# Mutating a minibinder against precorrin-6A synthase

The target is precorrin-6A synthase (deacetylating) from Mycobacterium.

Target sequence: MQALTARHRIPLNDVGEPVLITTGRQLRERGLTGSAVVMLDADCAFRGCPPQTRIWWGAYLGTEHELLVAGTVGEVGARIVELRAEARARHGWIMDTYLLRAAE

Starting minibinder: GEAEEEEESFREFIREFLEEFMDAFPDFYRALRKIAARSKSEEEFREEYKKVVRLYMIQMRIVMSLLMLALRQRERRARERR

Here is the predicted structure of the unmutated complex.
Amino acid sequence: MQALTARHRIPLNDVGEPVLITTGRQLRERGLTGSAVVMLDADCAFRGCPPQTRIWWGAYLGTEHELLVAGTVGEVGARIVELRAEARARHGWIMDTYLLRAAE
Amino acid sequence: GEAEEEEESFREFIREFLEEFMDAFPDFYRALRKIAARSKSEEEFREEYKKVVRLYMIQMRIVMSLLMLALRQRERRARERR
Repeated sequence: MQALTARHRIPLNDVGEPVLITTGRQLRERGLTGSAVVMLDADCAFRGCPPQTRIWWGAYLGTEHELLVAGTVGEVGARIVELRAEARARHGWIMDTYLLRAAE
Repeated sequence: GEAEEEEESFREFIREFLEEFMDAFPDFYRALRKIAARSKSEEEFREEYKKVVRLYMIQMRIVMSLLMLALRQRERRARERR
């Protein structure tokens, strides 16, 4: 979490807005309300979110292979899926983390 | 009552986490097996193994930190419902 937010310069302690820490399965089942950090996601669950949802996505955080993408799901979602697949093929595995914020 | 509901919610979260973890872990295991199969020397194997394990351990540290925060978050929410 800290590496993701530091690299994207995102304050985690927005006044009056808690951040739920969850998984891709939980996100798919319950949807997004407010803000969430998704710590494991085998299937890019952000794709089920509204296109205006803000996303700050990262993989291999804190390493020379670090990948970072930010925008809305509509703007960058497809690119994230492609980058994730390419990185997984390159390294043989991937663990990505992302922050979501519902549109205000 | 609430104690049983809290335990079920906590248990459900752990189950979902484990399922996501089990979806991700086999790739790492297969990556190690590929290195073992393709390496032409002990030296090549050692070098490639270290790279993959280092990358994995750094990411796992992040995941475990998030897991601990998620568990604390769920405990706090359960107390607030009481």

Nothing here is measured in a lab: every structure and every outcome is a computer prediction.

Mutant 1. The first mutation is E16D, in helix 1 of the binder. This variant is predicted to be a better binder than the starting design. Both glutamate and aspartate rest against target R25 and Q26, and both sit near the negative charge of target E29. The acid is shorter by one carbon, but the unchanged contacts do not explain the gain. E16D is kept, and this design becomes the template, the best so far, on which the next mutant is built.

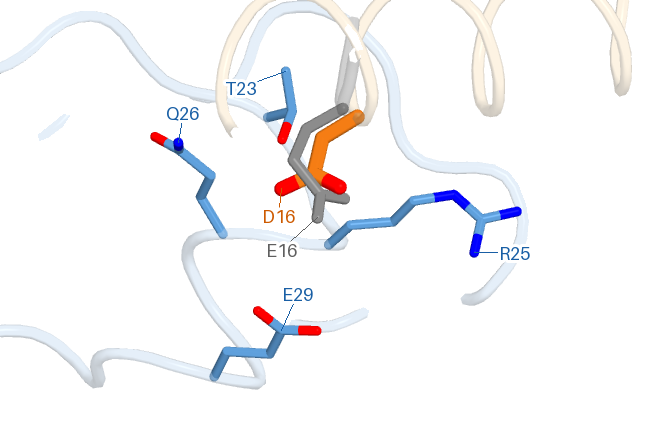
E16D beside target T23, R25, Q26 and E29, with the old side chain in gray, the new one in orange and target residues in blue. Here and below, any dashes link polar atoms that lie close in one sampled model; the text counts only contacts that most of the models share.

Mutant 2. After F28Q, farther along helix 1, the binder is expected to bind more loosely. Phenylalanine lies against target W93, whereas glutamine only grazes target G92. Binder Q59 also loses its hydrogen bond to the backbone of target Y60. A flexible, polar amide is probably a poor substitute for an aromatic ring beside tryptophan, and the template keeps F28.

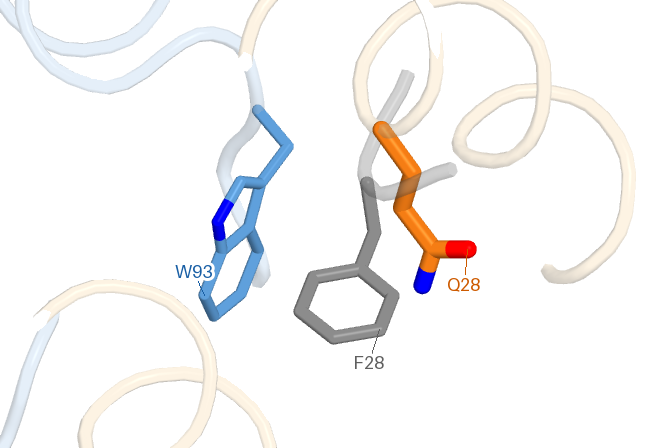
F28Q beside target W93.

Mutant 3. Against the target, the helix 1 variant E12S is predicted to perform on par with the template. Glutamate forms a salt bridge with target R30 but also lies near the like charge of target E29. Serine gives up both and hydrogen bonds to that arginine instead, so the changes may roughly cancel. The template stays as it is.

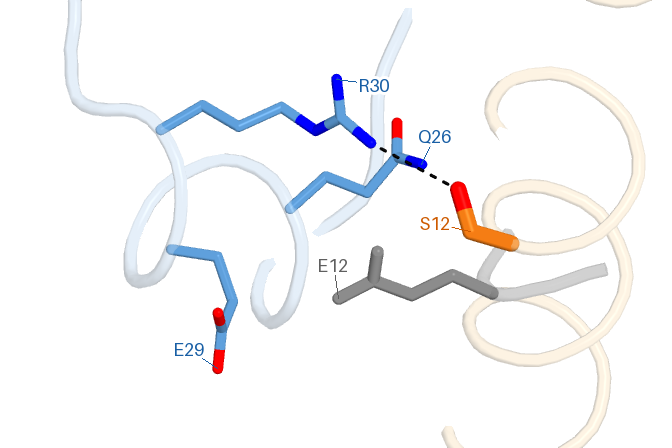
E12S beside target Q26, E29 and R30.

Mutant 4. With D23H in helix 1 and Q59M and L66F in helix 2, predicted engagement with the target fades. Histidine drops the salt bridge to target R25. Methionine still touches target W93 and M95, but cannot reproduce glutamine's hydrogen bonds to the backbone of target Y60 and L61. Phenylalanine stays on much the same hydrophobic patch as leucine, trading target M1 for V38. The lost polar contacts are plausible causes, though no mutation is tested alone. None is kept.

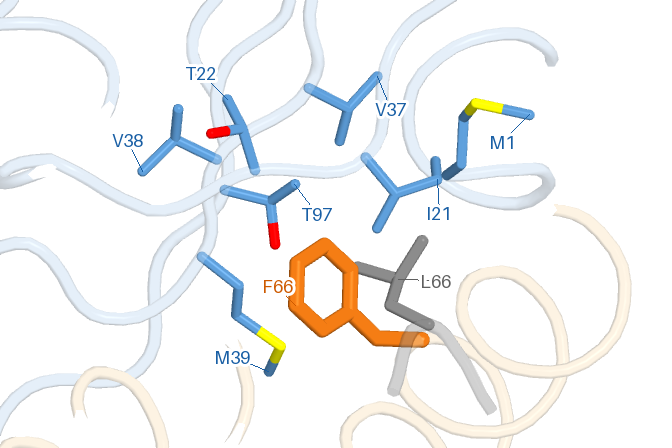
L66F among target M1, I21, V37, V38 and M39.

Mutant 5. Next come A24R in helix 1 and L55V and V63Q in helix 2. This variant is computed to be a far better binder than the template. Where alanine hardly reaches the target, arginine lies against target L40 and hydrogen bonds to the I94 backbone, despite the nearby positive charge of target R84. Glutamine keeps valine's contact with target L40 and adds a hydrogen bond to target T97. The smaller valine at position 55 lets go of target Y60 but retains T63, H65 and W93. Elsewhere, binder S9 gains hydrogen bonds to target Q26 and R30. The new bonds may drive the gain, but the credit belongs to the set, and all three mutations enter the template.

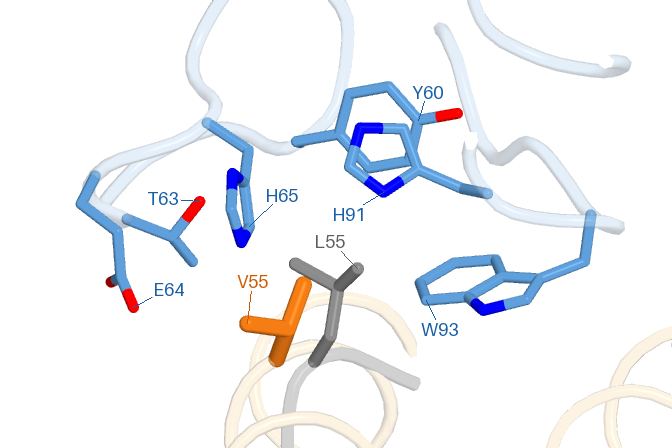
L55V among target Y60, T63, H65 and W93.

Mutant 6. After F17S and F21Y in helix 1 and L67Y in helix 2, the binder is predicted to bind far more loosely. Serine loses the packing that binder F17 makes with target M39. Tyrosine at 21 only brushes target L40, where phenylalanine sits against both L40 and M95. Tyrosine at 67 does settle onto target M39, without rescuing the design. Making the two phenylalanine sites more polar probably spoils their fit to this greasy surface. The template is unchanged.

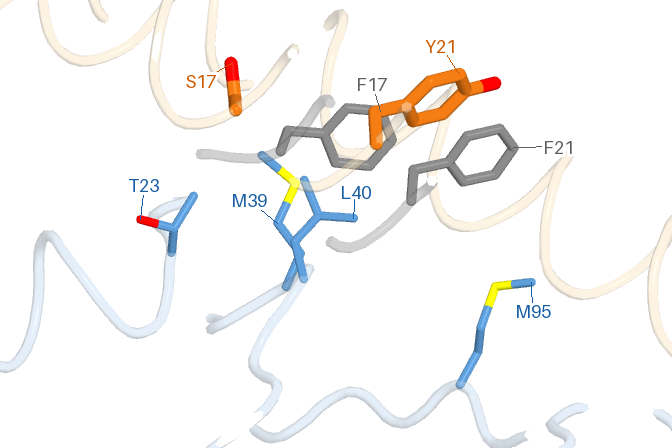
F17S and F21Y beside target T23, M39, L40 and M95.

Mutant 7. The helix 2 variant A70G performs about as well as the template in the prediction. Removing the methyl group leaves little contact with target I21, but binder F13 and L66 now touch that residue and may compensate. The template keeps its alanine.

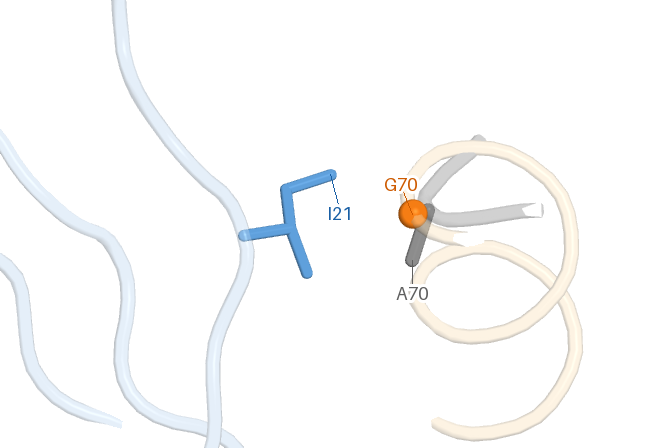
A70G beside target I21.

Mutant 8. With E19Y in helix 1 and R74N in helix 2, modelled engagement remains steady. Binder E19 gives up its salt bridge to target R25, and binder R74 its hydrogen bonds to target Q26 and the I21 backbone. Neither replacement finds a lasting partner. Either those contacts matter little, or gains elsewhere offset them, such as a hydrogen bond from binder R24 to the backbone of target L40. Neither mutation is carried forward.

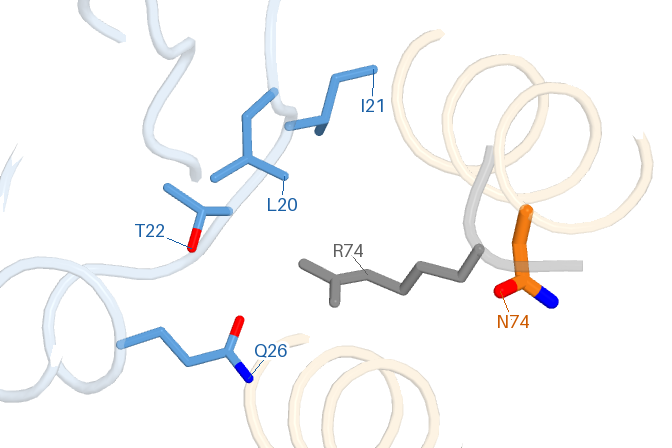
R74N beside target L20, I21, T22 and Q26.

Mutant 9. The variant with S9V in helix 1 and V52A in helix 2 is predicted to be a better binder than the template. Valine at 9 keeps the backbone hydrogen bond to target Q26 and swaps serine's side-chain hydrogen bonds for packing against target R30, whose long carbon stem can suit a nonpolar neighbor. Alanine at 52 loses only a faint touch on target W93. Binder F13 also gains contact with target I21, and binder F17 with target L40. Better hydrophobic packing along helix 1 is a reasonable explanation, though the two mutations cannot be separated. Both join the template.

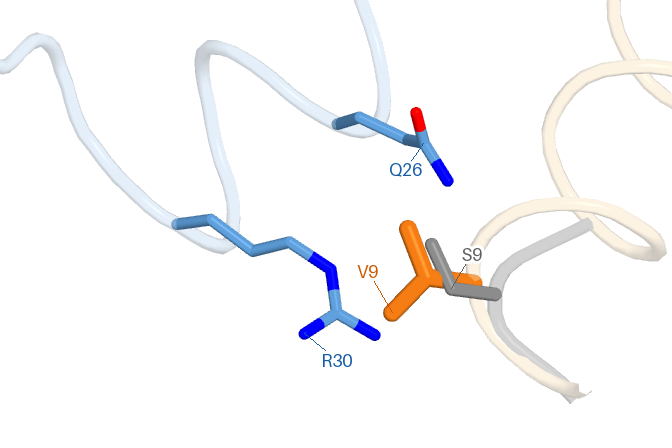
S9V beside target Q26 and R30.

Mutant 10. After F17Y in helix 1 and Q59I in helix 2, binding is expected to be far looser. Tyrosine touches target M39 and L40 just as phenylalanine does. Isoleucine still sits among target Y60, W93 and M95 and adds T63, but has no amide to bond with the backbone of target L61. That missing bond is the most visible suspect, although putting a hydroxyl on a nonpolar patch could also cost something. The pair is dropped.

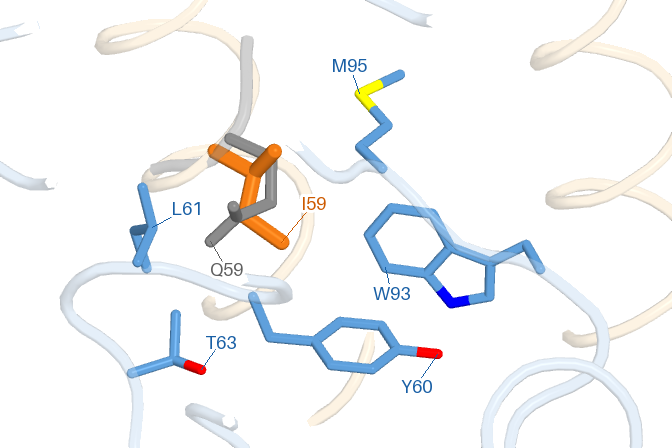
Q59I among target Y60, L61, T63, W93 and M95.

Mutant 11. Against the target, the R76E variant is computed to perform on par with the template. Neither side chain makes a stable target contact from this spot late in helix 2, which probably explains why even a charge reversal has so little effect. The template keeps R76.

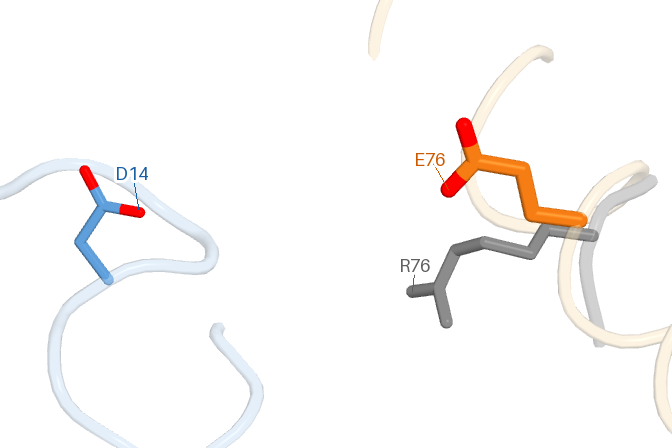
R76E shown with target D14.

Mutant 12. With F21R and R24S in helix 1 and Q59R in helix 2, predicted engagement fades sharply. The binder can no longer be placed reliably, so there are no new contacts to interpret. In the template, F21 and R24 both cover target L40 and M95, while binder R24 and Q59 hydrogen bond to the target backbone. Serine is probably too short to do arginine's job, and the new arginines would put charge against largely nonpolar surfaces. The template stands.

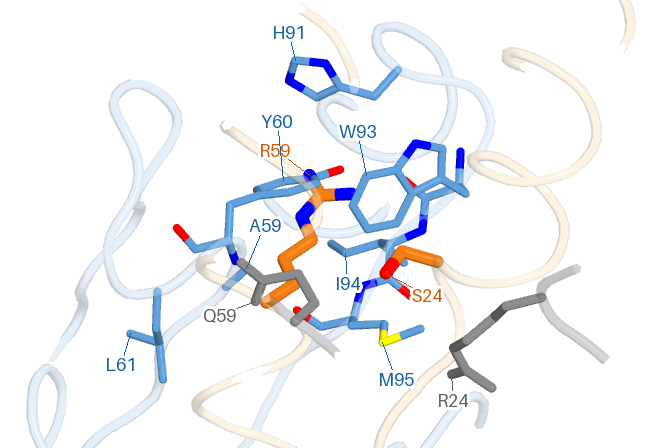
R24S and Q59R laid onto the template's pose, near target Y60, L61, W93, I94 and M95.

Mutant 13. Y56T, I58L and A70R, all in helix 2, give a variant predicted to be a far worse binder than the template. Binder Y56 normally rests on target W93 and M95, binder I58 on target T63, and binder A70 on target I21. Now the binder shifts position, threonine only skims target M39, and the other two replacements hold no contact. Losing the aromatic ring or forcing arginine into alanine's small space could each contribute. All three are discarded.

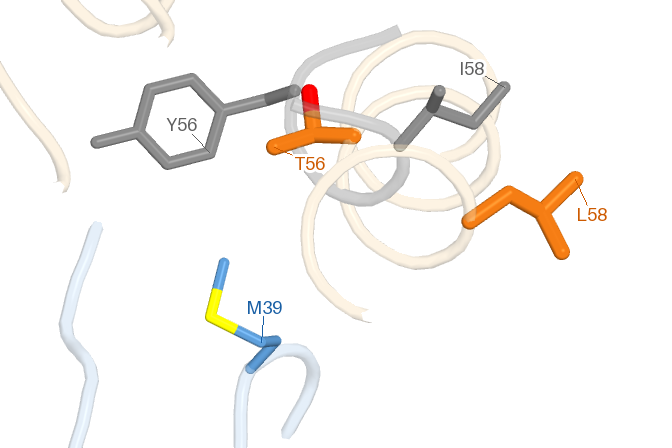
Y56T and I58L with target M39, the old binder laid onto the new pose.

Mutant 14. After E5Y and E20Y in helix 1 and Q73R in helix 2, the binder is modelled as binding far more loosely. Position 5 loses only a glancing touch on target R30. Tyrosine at 20 keeps target L40 and adds M95, while arginine at 73 keeps the hydrogen bond to the backbone of target V19 and adds packing against I21. However, the whole binder moves, parting its V9 from target Q26 and R30 and its F17 from target M39. The larger side chains may gain local contacts at the expense of the overall fit. None is retained.

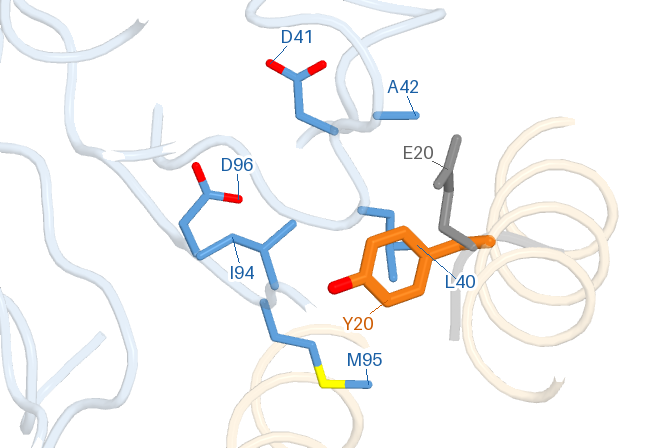
E20Y among target L40, D41, A42, I94 and M95.

Mutant 15. The helix 1 variant with E12Q and F13I is expected to perform level with the template. Glutamine exchanges the salt bridge to target R30 for a hydrogen bond to Q26, and removes the repulsion with target E29. Isoleucine touches only target T22, where phenylalanine also reaches I21, T23 and M39. A new hydrogen bond from binder D16 to target Q26 may help cover the loss. The template does not change.

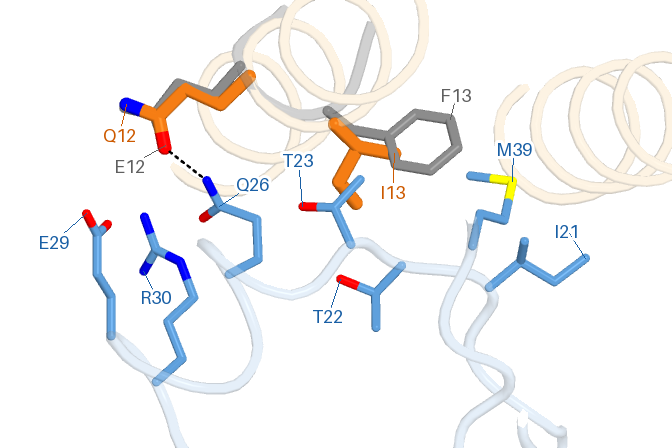
E12Q and F13I beside target I21, T22, T23, Q26, E29, R30 and M39.

Mutant 16. With E20W and R24I in helix 1 and Y56K in helix 2, computed engagement falls steeply. No trustworthy arrangement of the complex emerges, leaving only the old contacts as clues. Tryptophan adds bulk where glutamate meets target L40, isoleucine cannot make arginine's hydrogen bond to the backbone of target I94, and lysine replaces the ring lying on target W93 and M95. Any of these could be responsible, and none is kept.

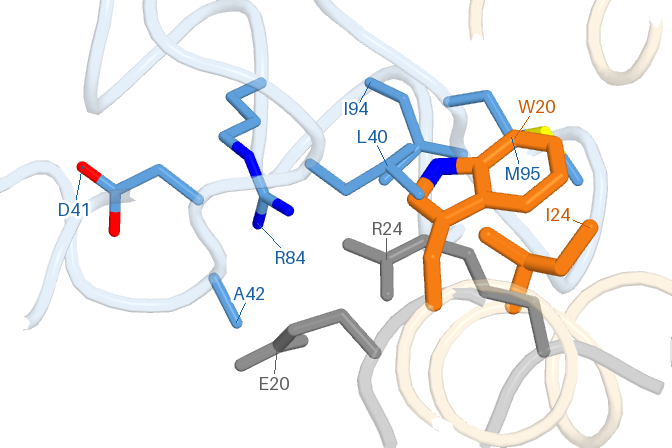
E20W and R24I laid onto the template's pose, near target L40, R84, I94 and M95.

Mutant 17. The variant with G1N at the binder's N-terminus and L67F in helix 2 is predicted to be as good a binder as the template. Position 1 has no lasting target contact either way, and phenylalanine, like leucine, only just reaches target M39. Both sites seem peripheral, and the template is left alone.

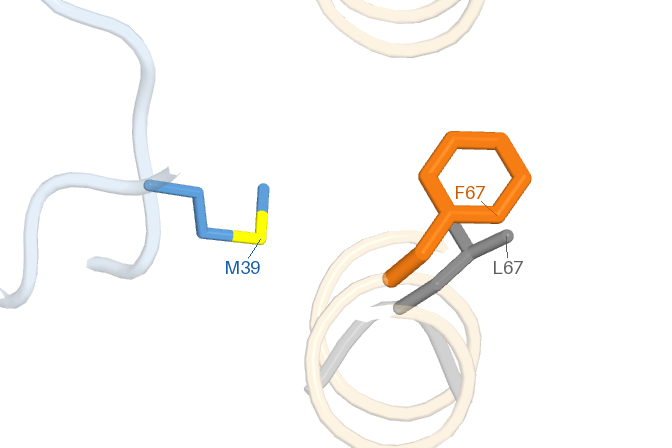
L67F beside target M39.

Mutant 18. After F13M and D16V in helix 1, the binder is expected to bind more loosely. Methionine keeps target M39 and picks up Q26, but leaves I21, T22 and T23. Valine still lies against target T23 and R25, without aspartate's hydrogen bond to the first or salt bridge to the second. Since position 13 tolerates reduced packing in mutant 15, losing the aspartate is the likelier cause, though it is not isolated. Neither mutation is adopted.

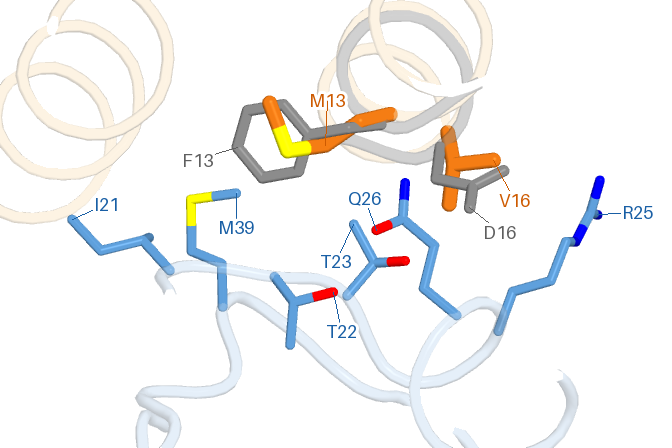
F13M and D16V beside target I21, T22, T23, R25, Q26 and M39.

The best design overall is mutant 9, which carries S9V, E16D, A24R, V52A, L55V and V63Q. It is predicted to bind far better than the starting design, and its interface is modelled with confidence.

Final minibinder: GEAEEEEEVFREFIRDFLEEFMDRFPDFYRALRKIAARSKSEEEFREEYKKAVRVYMIQMRIQMSLLMLALRQRERRARERR

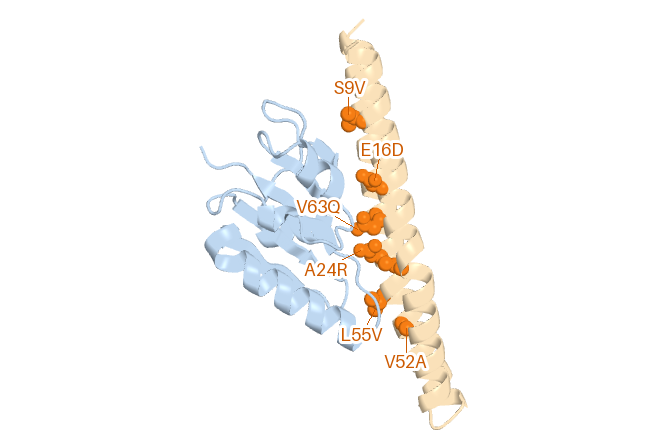
The final complex, with the target in pale blue, the binder in pale orange and side chains that differ from the start as orange spheres.

For this target, the predictions favor a hydrophobic center with hydrogen bonds set into it. Binder F17 and F21 cover target M39, L40 and M95, while binder F28 and Y56 meet target W93. Aromatic side chains appear to suit all four positions, with plain phenylalanine preferred at 17 and 21. Only F28 is tested alone, so the case for the others rests on combined mutations.

Among those rings, the favored polar side chains both pack and hydrogen bond. Binder R24 reaches the backbone of target I94, binder Q59 the backbone of target L61, and binder Q63 target T97. Every mutant that replaces Q59 or R24 fares worse, though always with other changes present. Toward the start of helix 1, the predictions prefer a short acid at 16, facing target T23 and R25. Valines at binder positions 9 and 55 and alanine at 52 belong to favorable combinations.

The predictions disfavor combinations that put small polar or charged residues in place of the central rings, or a bulky aromatic at binder position 20, where extra contact does not ensure a better fit. Binder positions 1, 12, 19, 74 and 76 tolerate the substitutions tried, even when a salt bridge is lost, but offer no predicted gain in binding.